# Designing a minibinder against a bacterial glutamyl-tRNA amidotransferase

Target sequence: MLKENLQKDLKQAVKERKEIISLTLRLLLAAVSNKEKEKKYKTGEEELAEQELLEVVVAEVKKRKEAIREYEKGKRQDLAEKEEKELEVLAKYLPEQLSEKELKDMVQQAIQETGAEDLKDMGKVMSQTMPKVKGRADGSQVSQIVRDLLEKNAD

Starting binder sequence: SEEELEEKTLEMFLYWIEDANSLEELELIKEVFRQEPIQGVFRNRPELKEKVEKAFEEKRRELEQ

A model of the two together, with the target as the first chain:
């Protein structure tokens, strides 16, 4: 589903001569292809699961965020702006982000399931929560919610 | 399995460190990393602990620049 959408959107972007979108999607599909080759070599399976495809998108988003940070440090705003445009394209393929309420509910459930009582247990809550939110929330937002909820439980 | 717990915990810390946006958040991650249950996960796998420690240093340098 995600891969088919990427291929469809690339075909449309080429037809419409949208250079930045076309380049970004070609690079993303190349990263997908490399991951597929790696999986086939290791396991014999050729096709990535939807979660594995999402992980490729997340990694490509992180690369652009890192590049933007480095270009801004080097005062190369022109290059940072190009990376920002690529980032905007990639972000369209991330799943809908979790709301604060949804994150709180997930964290509260993780606290209950782990028996966490205070900040000494934060690692347990994070270990149970972070894998589930990958690609749908910032880790800083999750950690802040975990900290806030565990502090309310502490004396 | 124990190996699966070790690998998942490593991946979680590497992801969280990479996602950090401030030195304050990085210090929070360090505090969590020092918690005994987490240290216990890596007790027999010092090479995984070192990977996390290297990620802390790399991220700290990135955020300071």
């Amino acid at each position: 589903m995600l891969k088919e959408n990427l291929q469809k959107d690339l075909k449309q972007a080429v037809k419409e001569r949208k250079e930045i979108i076309s380049l970004t999607l070609r690079l993303l599909l190349a990263a997908v292809s490399n991951k597929e080759k790696e999986k086939k070599y290791k396991t014999g399976e050729e096709e990535l699961a939807e979660q594995e495809l999402l992980e490729v998108v997340v990694a490509e988003v992180k690369k652009r965020k890192e590049a933007i940070r480095e270009y801004e440090k080097g005062k190369r705003q022109d290059l940072a702006e190009k990376e920002e445009k690529e980032l905007e394209v990639l972000a369209k393929y991330l799943p809908e982000q979790l709301s604060e309420k949804e994150l709180k509910d997930m964290v509260q459930q993780a606290i209950q399931e782990t028996g966490a009582e205070d900040l000494k247990d934060m690692g347990k809550v994070m270990s149970q929560t972070m894998p589930k939110v990958k690609g749908r929330a910032d880790g800083s937002q999750v950690s802040q919610i975990v900290r806030d909820l565990l502090e309310k439980n502490a004396d | 399995s124990e190996e699966e717990l070790e690998e998942k915990t490593l991946e979680m810390f590497l992801y969280w460190i990479e996602d950090a946006n401030s030195l304050e958040e990085l210090e929070l991650i360090k505090e969590v990393f020092r918690q005994e249950p987490i240290q216990g996960v890596f007790r027999n796998r010092p090479e995984l602990k070192e990977k996390v420690e290297k990620a802390f240093e790399e991220k700290r340098r990135e955020l300071e620049q």

The site on this glutamyl-tRNA amidotransferase is mostly helical. Its middle is a nonpolar patch formed by Met122, Met126, Met130, Val133 and Val142, beside a turn running through Asp138, Gly139 and Ser140. Leu119 and Lys120 form a loop at one edge, and a helix bearing Lys62, Glu66 and Arg69 borders another. The 65-residue binder starts with Met12, Tyr15 and Trp16 of its first helix, and Leu28 and Val32 of its second, against the target's methionines.

All structures and binding outcomes here are computed predictions, with no measured affinity behind them. Each design is made from, and compared with, the best one so far, called the baseline. Changes always refer to binder residues.

## The second helix and the loops

The first design carries Gln35Tyr, which is predicted to impair binding severely. In the baseline, Gln35 sits in a loop, rests against target Lys120 and hydrogen-bonds to the backbone of Leu119, Lys120 and Gly123. The tyrosine variant cannot be placed reliably on the target, so its contacts are unknown. A rigid ring may be too bulky so close to the target's backbone. The starting design remains the baseline.

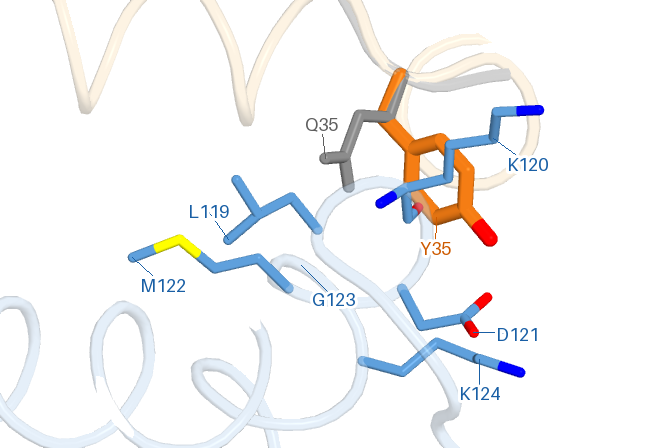
Gln35Tyr, overlaid on the earlier pose near target Leu119, Lys120 and Gly123, with the old side chain in gray, the new one in orange and target residues in blue. Throughout, dashed lines are the polar contacts of just the one model drawn; the text follows the consensus of the predictions, so the two can differ.

With Val32Met, predicted affinity is much lower. Val32 lies on the second helix and touches target Met122, whereas the variant has no dependable binding pose. Both side chains are nonpolar, which suggests a problem of shape: the longer methionine may not fit where the compact valine does. Valine stays.

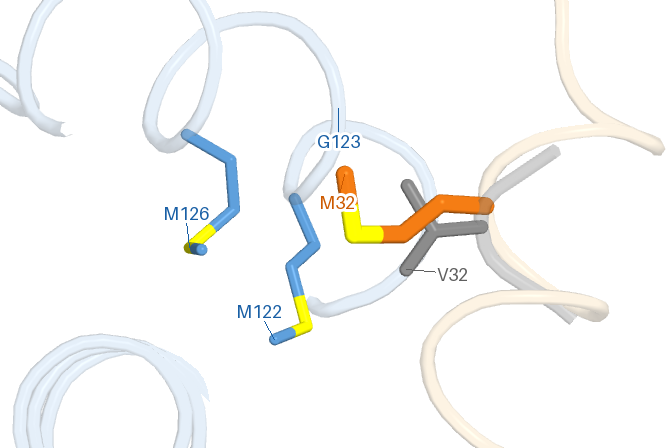
Val32Met, overlaid on the earlier pose beside target Met122, Gly123 and Met126.

Combining Leu28Met with Gln35Met gives a design expected to be a far weaker binder. Leu28 normally lies against target Met122 and Arg147, and Gln35 supplies the backbone hydrogen bonds, which a methionine side chain is poorly equipped to make. The modelled complex is too uncertain to show what replaces these contacts. Either change could be responsible, and neither is kept.

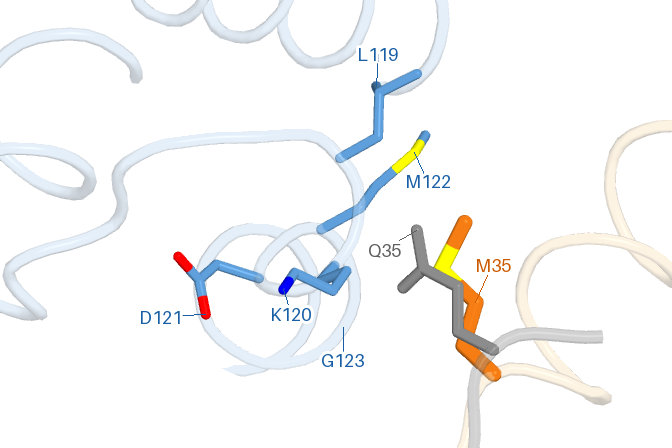
Gln35Met, one of the two changes, beside target residues Leu119 to Gly123.

Gln65Asn leaves predicted affinity essentially unchanged. The binder's terminal glutamine only grazes target Lys73, and the shorter asparagine makes no persistent contact. There seems to be little to gain or lose at such a peripheral position, and the baseline stands.

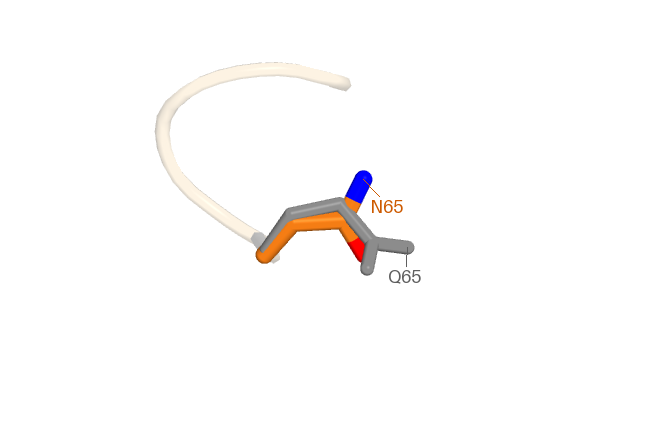
Gln65Asn, with the old binder overlaid on the new pose and no target residue near enough to be drawn.

## The first helix and the methionine patch

Tyr15Gln is predicted to be damaging. The baseline tyrosine touches target Met130 and the lysines at 62 and 134, whose long carbon chains can serve as nonpolar surfaces. With glutamine, the binder's placement becomes uncertain. The likely cost is the broad aromatic face, which a flexible amide cannot replace, and the change is dropped.

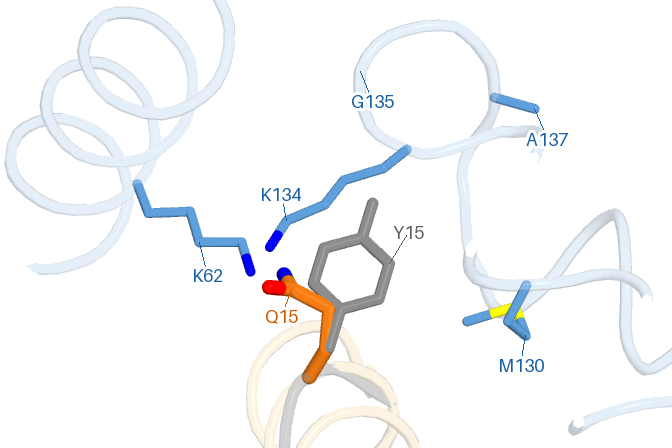
Tyr15Gln, overlaid on the earlier pose among target Lys62, Met130 and Lys134.

Tyr15Trp is predicted to improve binding greatly. The tryptophan keeps target Met130 and Lys134, leaves Lys62, and reaches Met126, Val133, Gly139 and Val142. Its larger double ring appears to fill a nonpolar hollow that tyrosine only partly covers. Together with the glutamine result, this points to a need for a large, hydrophobic side chain.

The rest of the interface adjusts as well. Binder Lys8 now meets target Ser127, and Glu11 meets Met130. Binder Trp16 loses Met130 but gains a hydrogen bond to Ser143, while Gln35 gives up its bonds to the backbone of Leu119 and Lys120. This design becomes the baseline.

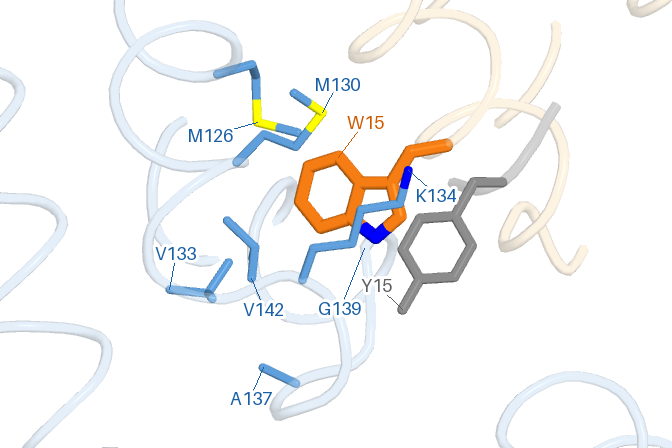
Tyr15Trp among target Met126, Met130, Val133, Lys134, Gly139 and Val142.

## The borders of the patch

Gln35Leu is predicted to be tolerated, with no clear gain. In the present baseline, Gln35 simply leans on target Lys120, and leucine does the same. An amide is apparently unnecessary in this pose. The earlier tyrosine was tested while the backbone hydrogen bonds were still in place, so its different outcome could reflect either its bulk or that setting. Gln35 is retained.

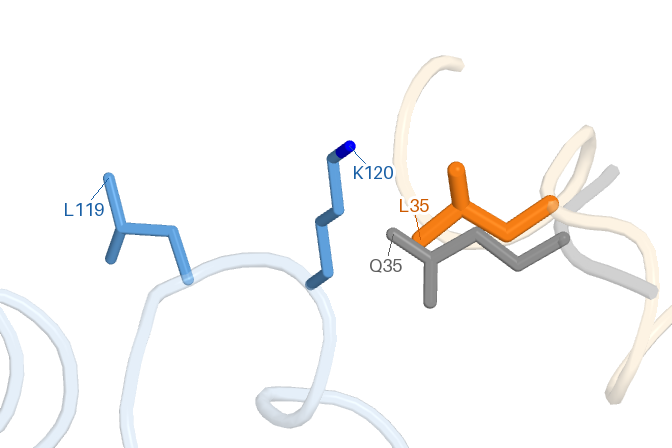
Gln35Leu beside target Leu119 and Lys120.

The design with Asp19Trp and Leu28Phe ranks better. Asp19, on the first helix, hydrogen-bonds to the backbone of target Gly139 but puts a negative charge close to Asp138. Tryptophan gives up that bond and removes the like-charge pairing, lying against Asp138 and Gly139 and extending to Lys62. On the second helix, Leu28 touches only Met122 in this baseline, while phenylalanine spans Met122 and Arg147. Binder Asn21 also gains a hydrogen bond to target Ser140.

Relief of charge repulsion and wider aromatic contact are both plausible benefits, but the design cannot divide the credit. Both changes enter the baseline.

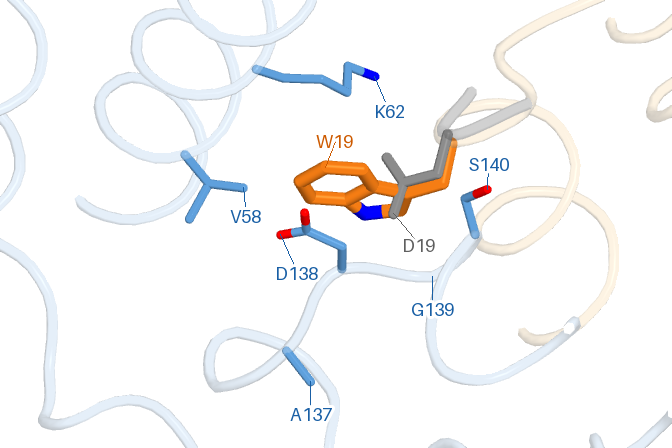
Asp19Trp, one of the two changes, near target Val58, Lys62, Asp138, Gly139 and Ser140.

## Along the Met122 to Met130 helix and around Ser140

Predicted affinity falls sharply with Met12Gln. Binder Met12 lies across target Met126, Ser127 and Met130, and no trustworthy pose emerges once it is replaced. Glutamine is similar in length, so polarity is the probable cause: an amide between two methionines would lose contact with water and find few partners in exchange. Met12 stays.

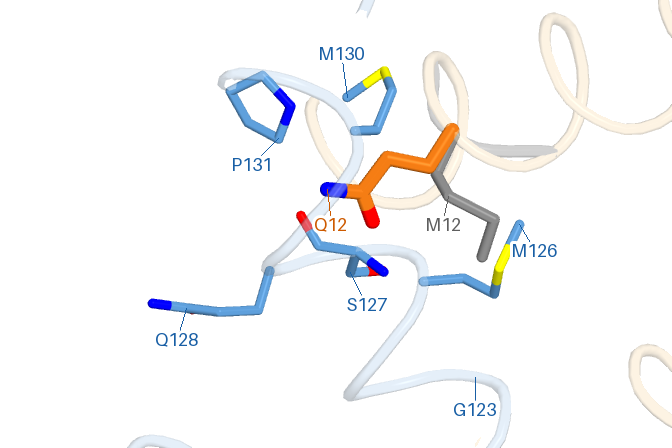
Met12Gln, overlaid on the earlier pose against target Met126, Ser127 and Met130.

Glu25Arg together with Phe28Trp is predicted to be highly damaging. In the baseline, Glu25 on the second helix hydrogen-bonds to target Ser140, and Phe28 sits against Met122 and Arg147. The variant's position on the target is unresolved. Arginine reverses the charge at 25 and tryptophan may overfill the space at 28, but the two effects cannot be separated. Both changes are discarded.

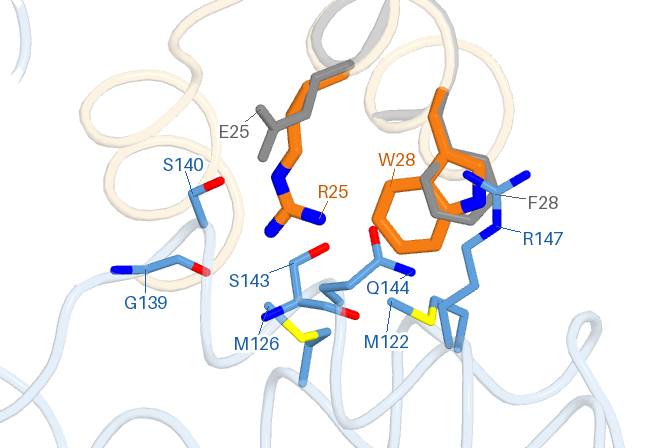
Phe28Trp and Glu25Arg, overlaid on the earlier pose near target Met122, Ser140, Ser143 and Arg147.

Met12Val yields what is expected to be a weaker binder. Valine touches the same target residues as methionine, Met126, Ser127 and Met130, so the identity of its neighbors does not explain the loss. A short side chain may fill the space less completely, and valine's branching next to the backbone is also less favorable in a helix. The baseline is unchanged.

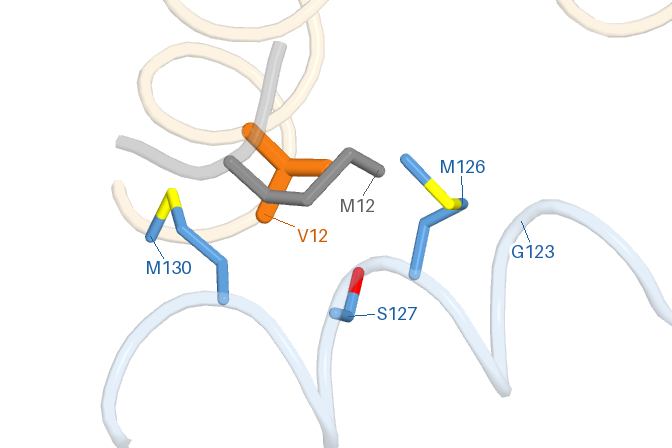
Met12Val beside target Met126, Ser127 and Met130.

Asn21Gln ranks about level with the baseline. From the loop after the first helix, Asn21 hydrogen-bonds to target Arg69 and Ser140. The longer glutamine touches both but forms neither bond. Those bonds may be worth little overall, as is common where water can compete for the same groups. Asparagine is kept.

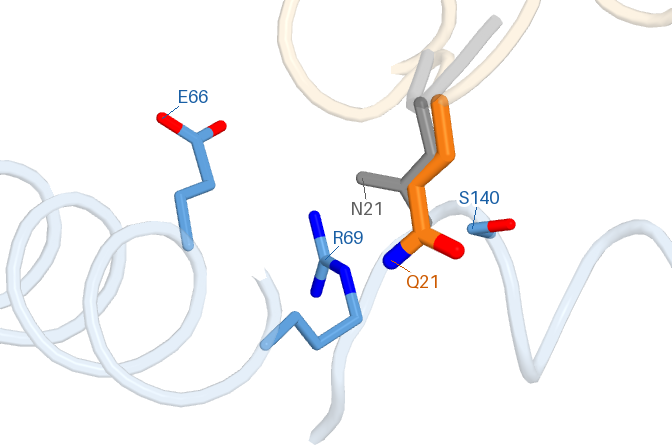
Asn21Gln near target Glu66, Arg69 and Ser140.

Phe28Val is predicted to impair binding. Valine scarcely reaches target Met122 and Arg147, both of which the phenylalanine ring contacts. Binder Val32 also loses its contact with Met122, and Asn21 no longer rests against Arg69. Position 28 seems to need enough reach to seat the second helix on the target. This supports keeping Phe28, although it does not show that phenylalanine outperforms the original leucine.

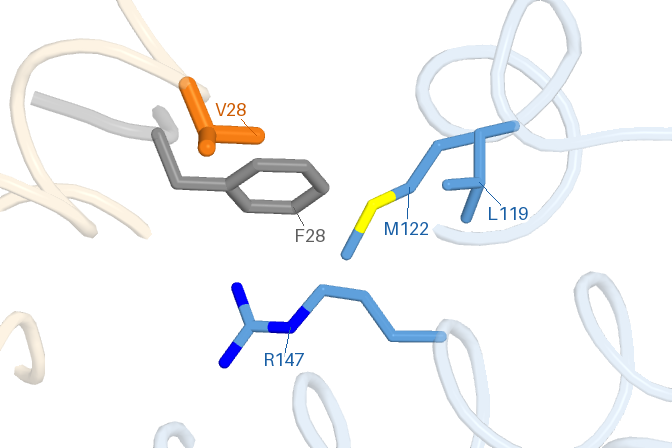
Phe28Val near target Leu119, Met122 and Arg147.

Making Trp16Phe and Glu62Arg together has no clear effect on predicted affinity. Binder Trp16 contacts target Met122, Met126 and Ser143, donating a hydrogen bond to the serine. Phenylalanine loses that bond and Met122, keeps touching Met126 and Ser143, and adds Met130, Gly139 and Val142. Nearby, binder Trp15 loses Met126, Val32 picks it up, and Gln35 regains its bond to the backbone of target Leu119.

On the fourth helix, binder Glu62 lies near the like-charged target Glu66, but the arginine finds no lasting partner. The aromatic residues seem able to share out the patch in more than one way, though opposing effects of the two changes could also cancel. Neither is adopted.

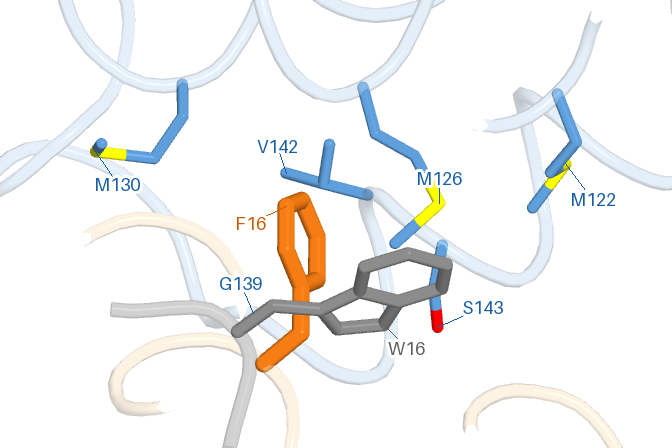
Trp16Phe, one of the two changes, among target Met122, Met126, Met130, Val142 and Ser143.

Met12Tyr ranks far worse. Tyrosine keeps target Met130 but leaves Met126 and Ser127 for Pro131 and Lys134. Binder Trp15 loses Met126 and Val142 and instead meets Ala137 and Asp138, while Glu11 loses Met130 and Phe13 comes into contact with Met126. The ring appears too large for methionine's place, shifting the first helix and drawing Trp15 partly out of its hollow. Methionine is again retained.

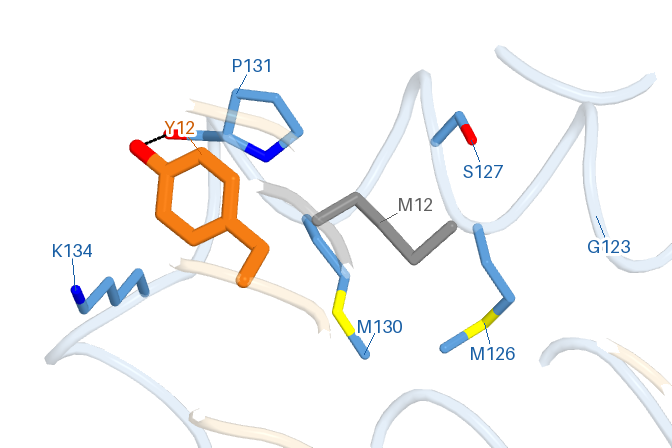
Met12Tyr near target Met126, Ser127, Met130, Pro131 and Lys134.

## The charged rim and the flanks of the first helix

Glu18Tyr is predicted to be advantageous. Glu18, late in the first helix, touches target Lys62 and forms a salt bridge with it. Tyrosine gives up the charge pairing but still lies against the lysine, now with a hydrogen bond that involves the backbone. An exposed salt bridge often contributes little, and a ring laid along lysine's carbon chain may bury more surface. Tyr18 joins the baseline.

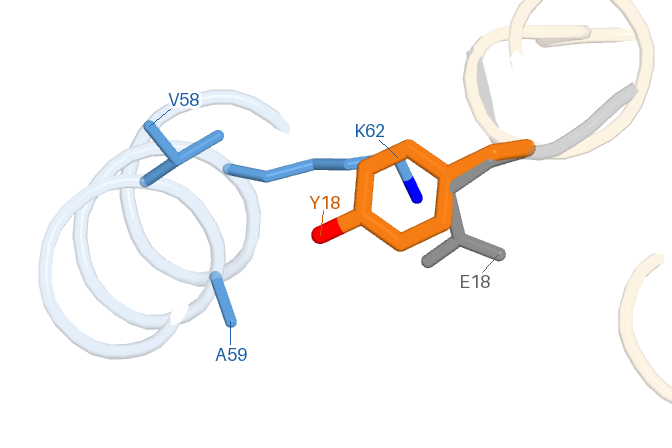
Glu18Tyr beside target Val58, Ala59 and Lys62.

The pair Lys8Gly and Asn21Leu is predicted to be roughly neutral. Binder Lys8 touches target Pro131, whereas glycine only brushes Met130. Leucine trades the hydrogen bonds of Asn21 for contact with target Lys65, Glu66, Arg69 and Ser140. Binder Glu24 gains a salt bridge to Lys73, and Glu25 gains one to Arg69 along with a hydrogen bond to Ser140, while Trp19 loses its contact with Ser140.

The new polar contacts bring no net predicted benefit. They may be too exposed to matter, or may be offset by placing a flexible glycine in a helix. The baseline keeps Lys8 and Asn21.

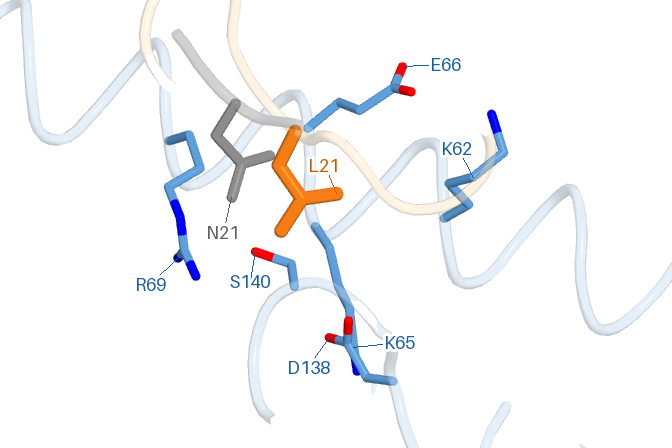
Asn21Leu, one of the two changes, near target Lys65, Glu66, Arg69 and Ser140.

With Met12Leu, the design is expected to bind about as well as the baseline. Leucine preserves the contacts with target Met126, Ser127 and Met130, although binder Lys8 slips away from Pro131. Set beside glutamine, valine and tyrosine, this suggests that position 12 needs a medium-sized nonpolar side chain, with no special role for sulfur. With no gain, Met12 remains.

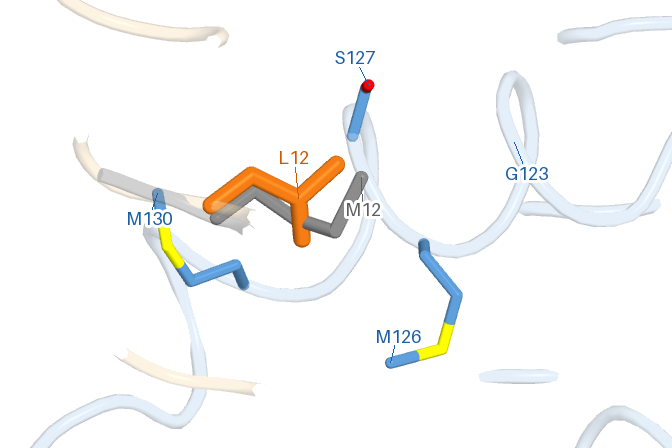
Met12Leu against target Met126, Ser127 and Met130.

Glu62Asp makes no appreciable difference to predicted binding. Binder Glu62 sits near the negative charge of target Glu66, and the shorter aspartate has no regular contact with the target. Any repulsion there is probably weak and screened by water. The change is not carried forward.

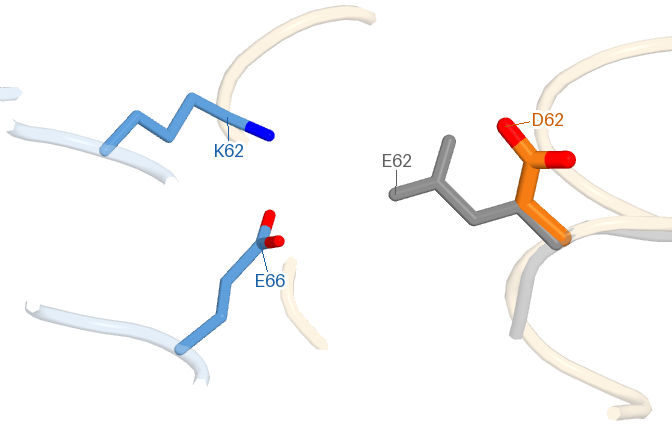
Glu62Asp on the binder, near target Lys62 and Glu66.

## The resulting interface

The best design carries Tyr15Trp, Glu18Tyr, Asp19Trp and Leu28Phe. Its predicted affinity is much higher than that of the starting binder, and its interface is modelled with confidence.

Final binder sequence: SEEELEEKTLEMFLWWIYWANSLEELEFIKEVFRQEPIQGVFRNRPELKEKVEKAFEEKRRELEQ

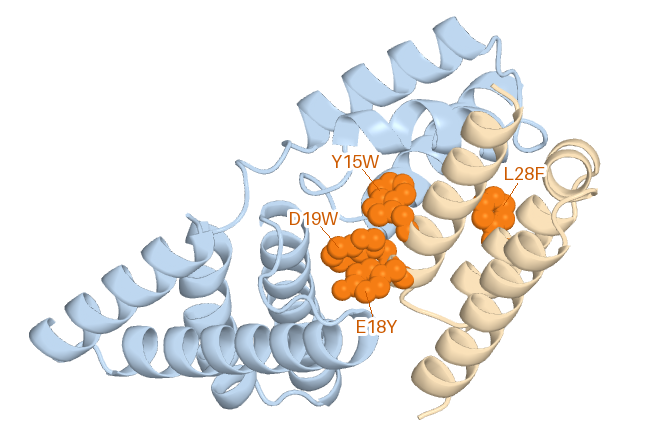
The whole final complex, with the target in pale blue, the binder in pale orange and the side chains that differ from the start as orange spheres.

The predictions favor a closely fitted nonpolar face on the binder's first helix. Position 15 does best with tryptophan, reaching among target Met126, Met130, Val133 and Val142. Position 12 suits methionine or leucine, with the polar, smaller and aromatic replacements all faring worse. Position 16 holds an aromatic ring against Met126 and Ser143, and phenylalanine may serve as well as tryptophan. Toward the rim, tyrosine at 18 is favored over glutamate against target Lys62. Tryptophan at 19 covers the Asp138 to Ser140 turn without adding a like charge, though its support comes from a paired change.

On the second helix, the predictions favor phenylalanine over valine at 28, spanning target Met122 and Arg147, and compact valine over methionine at 32. Binder positions 21, 62 and 65 appear more permissive, and 35 accepts leucine, but none of these offers a predicted gain. The things to avoid are polar side chains at 12 and 15, too little reach at 12 and 28, and extra bulk at 12, 32 and probably 35.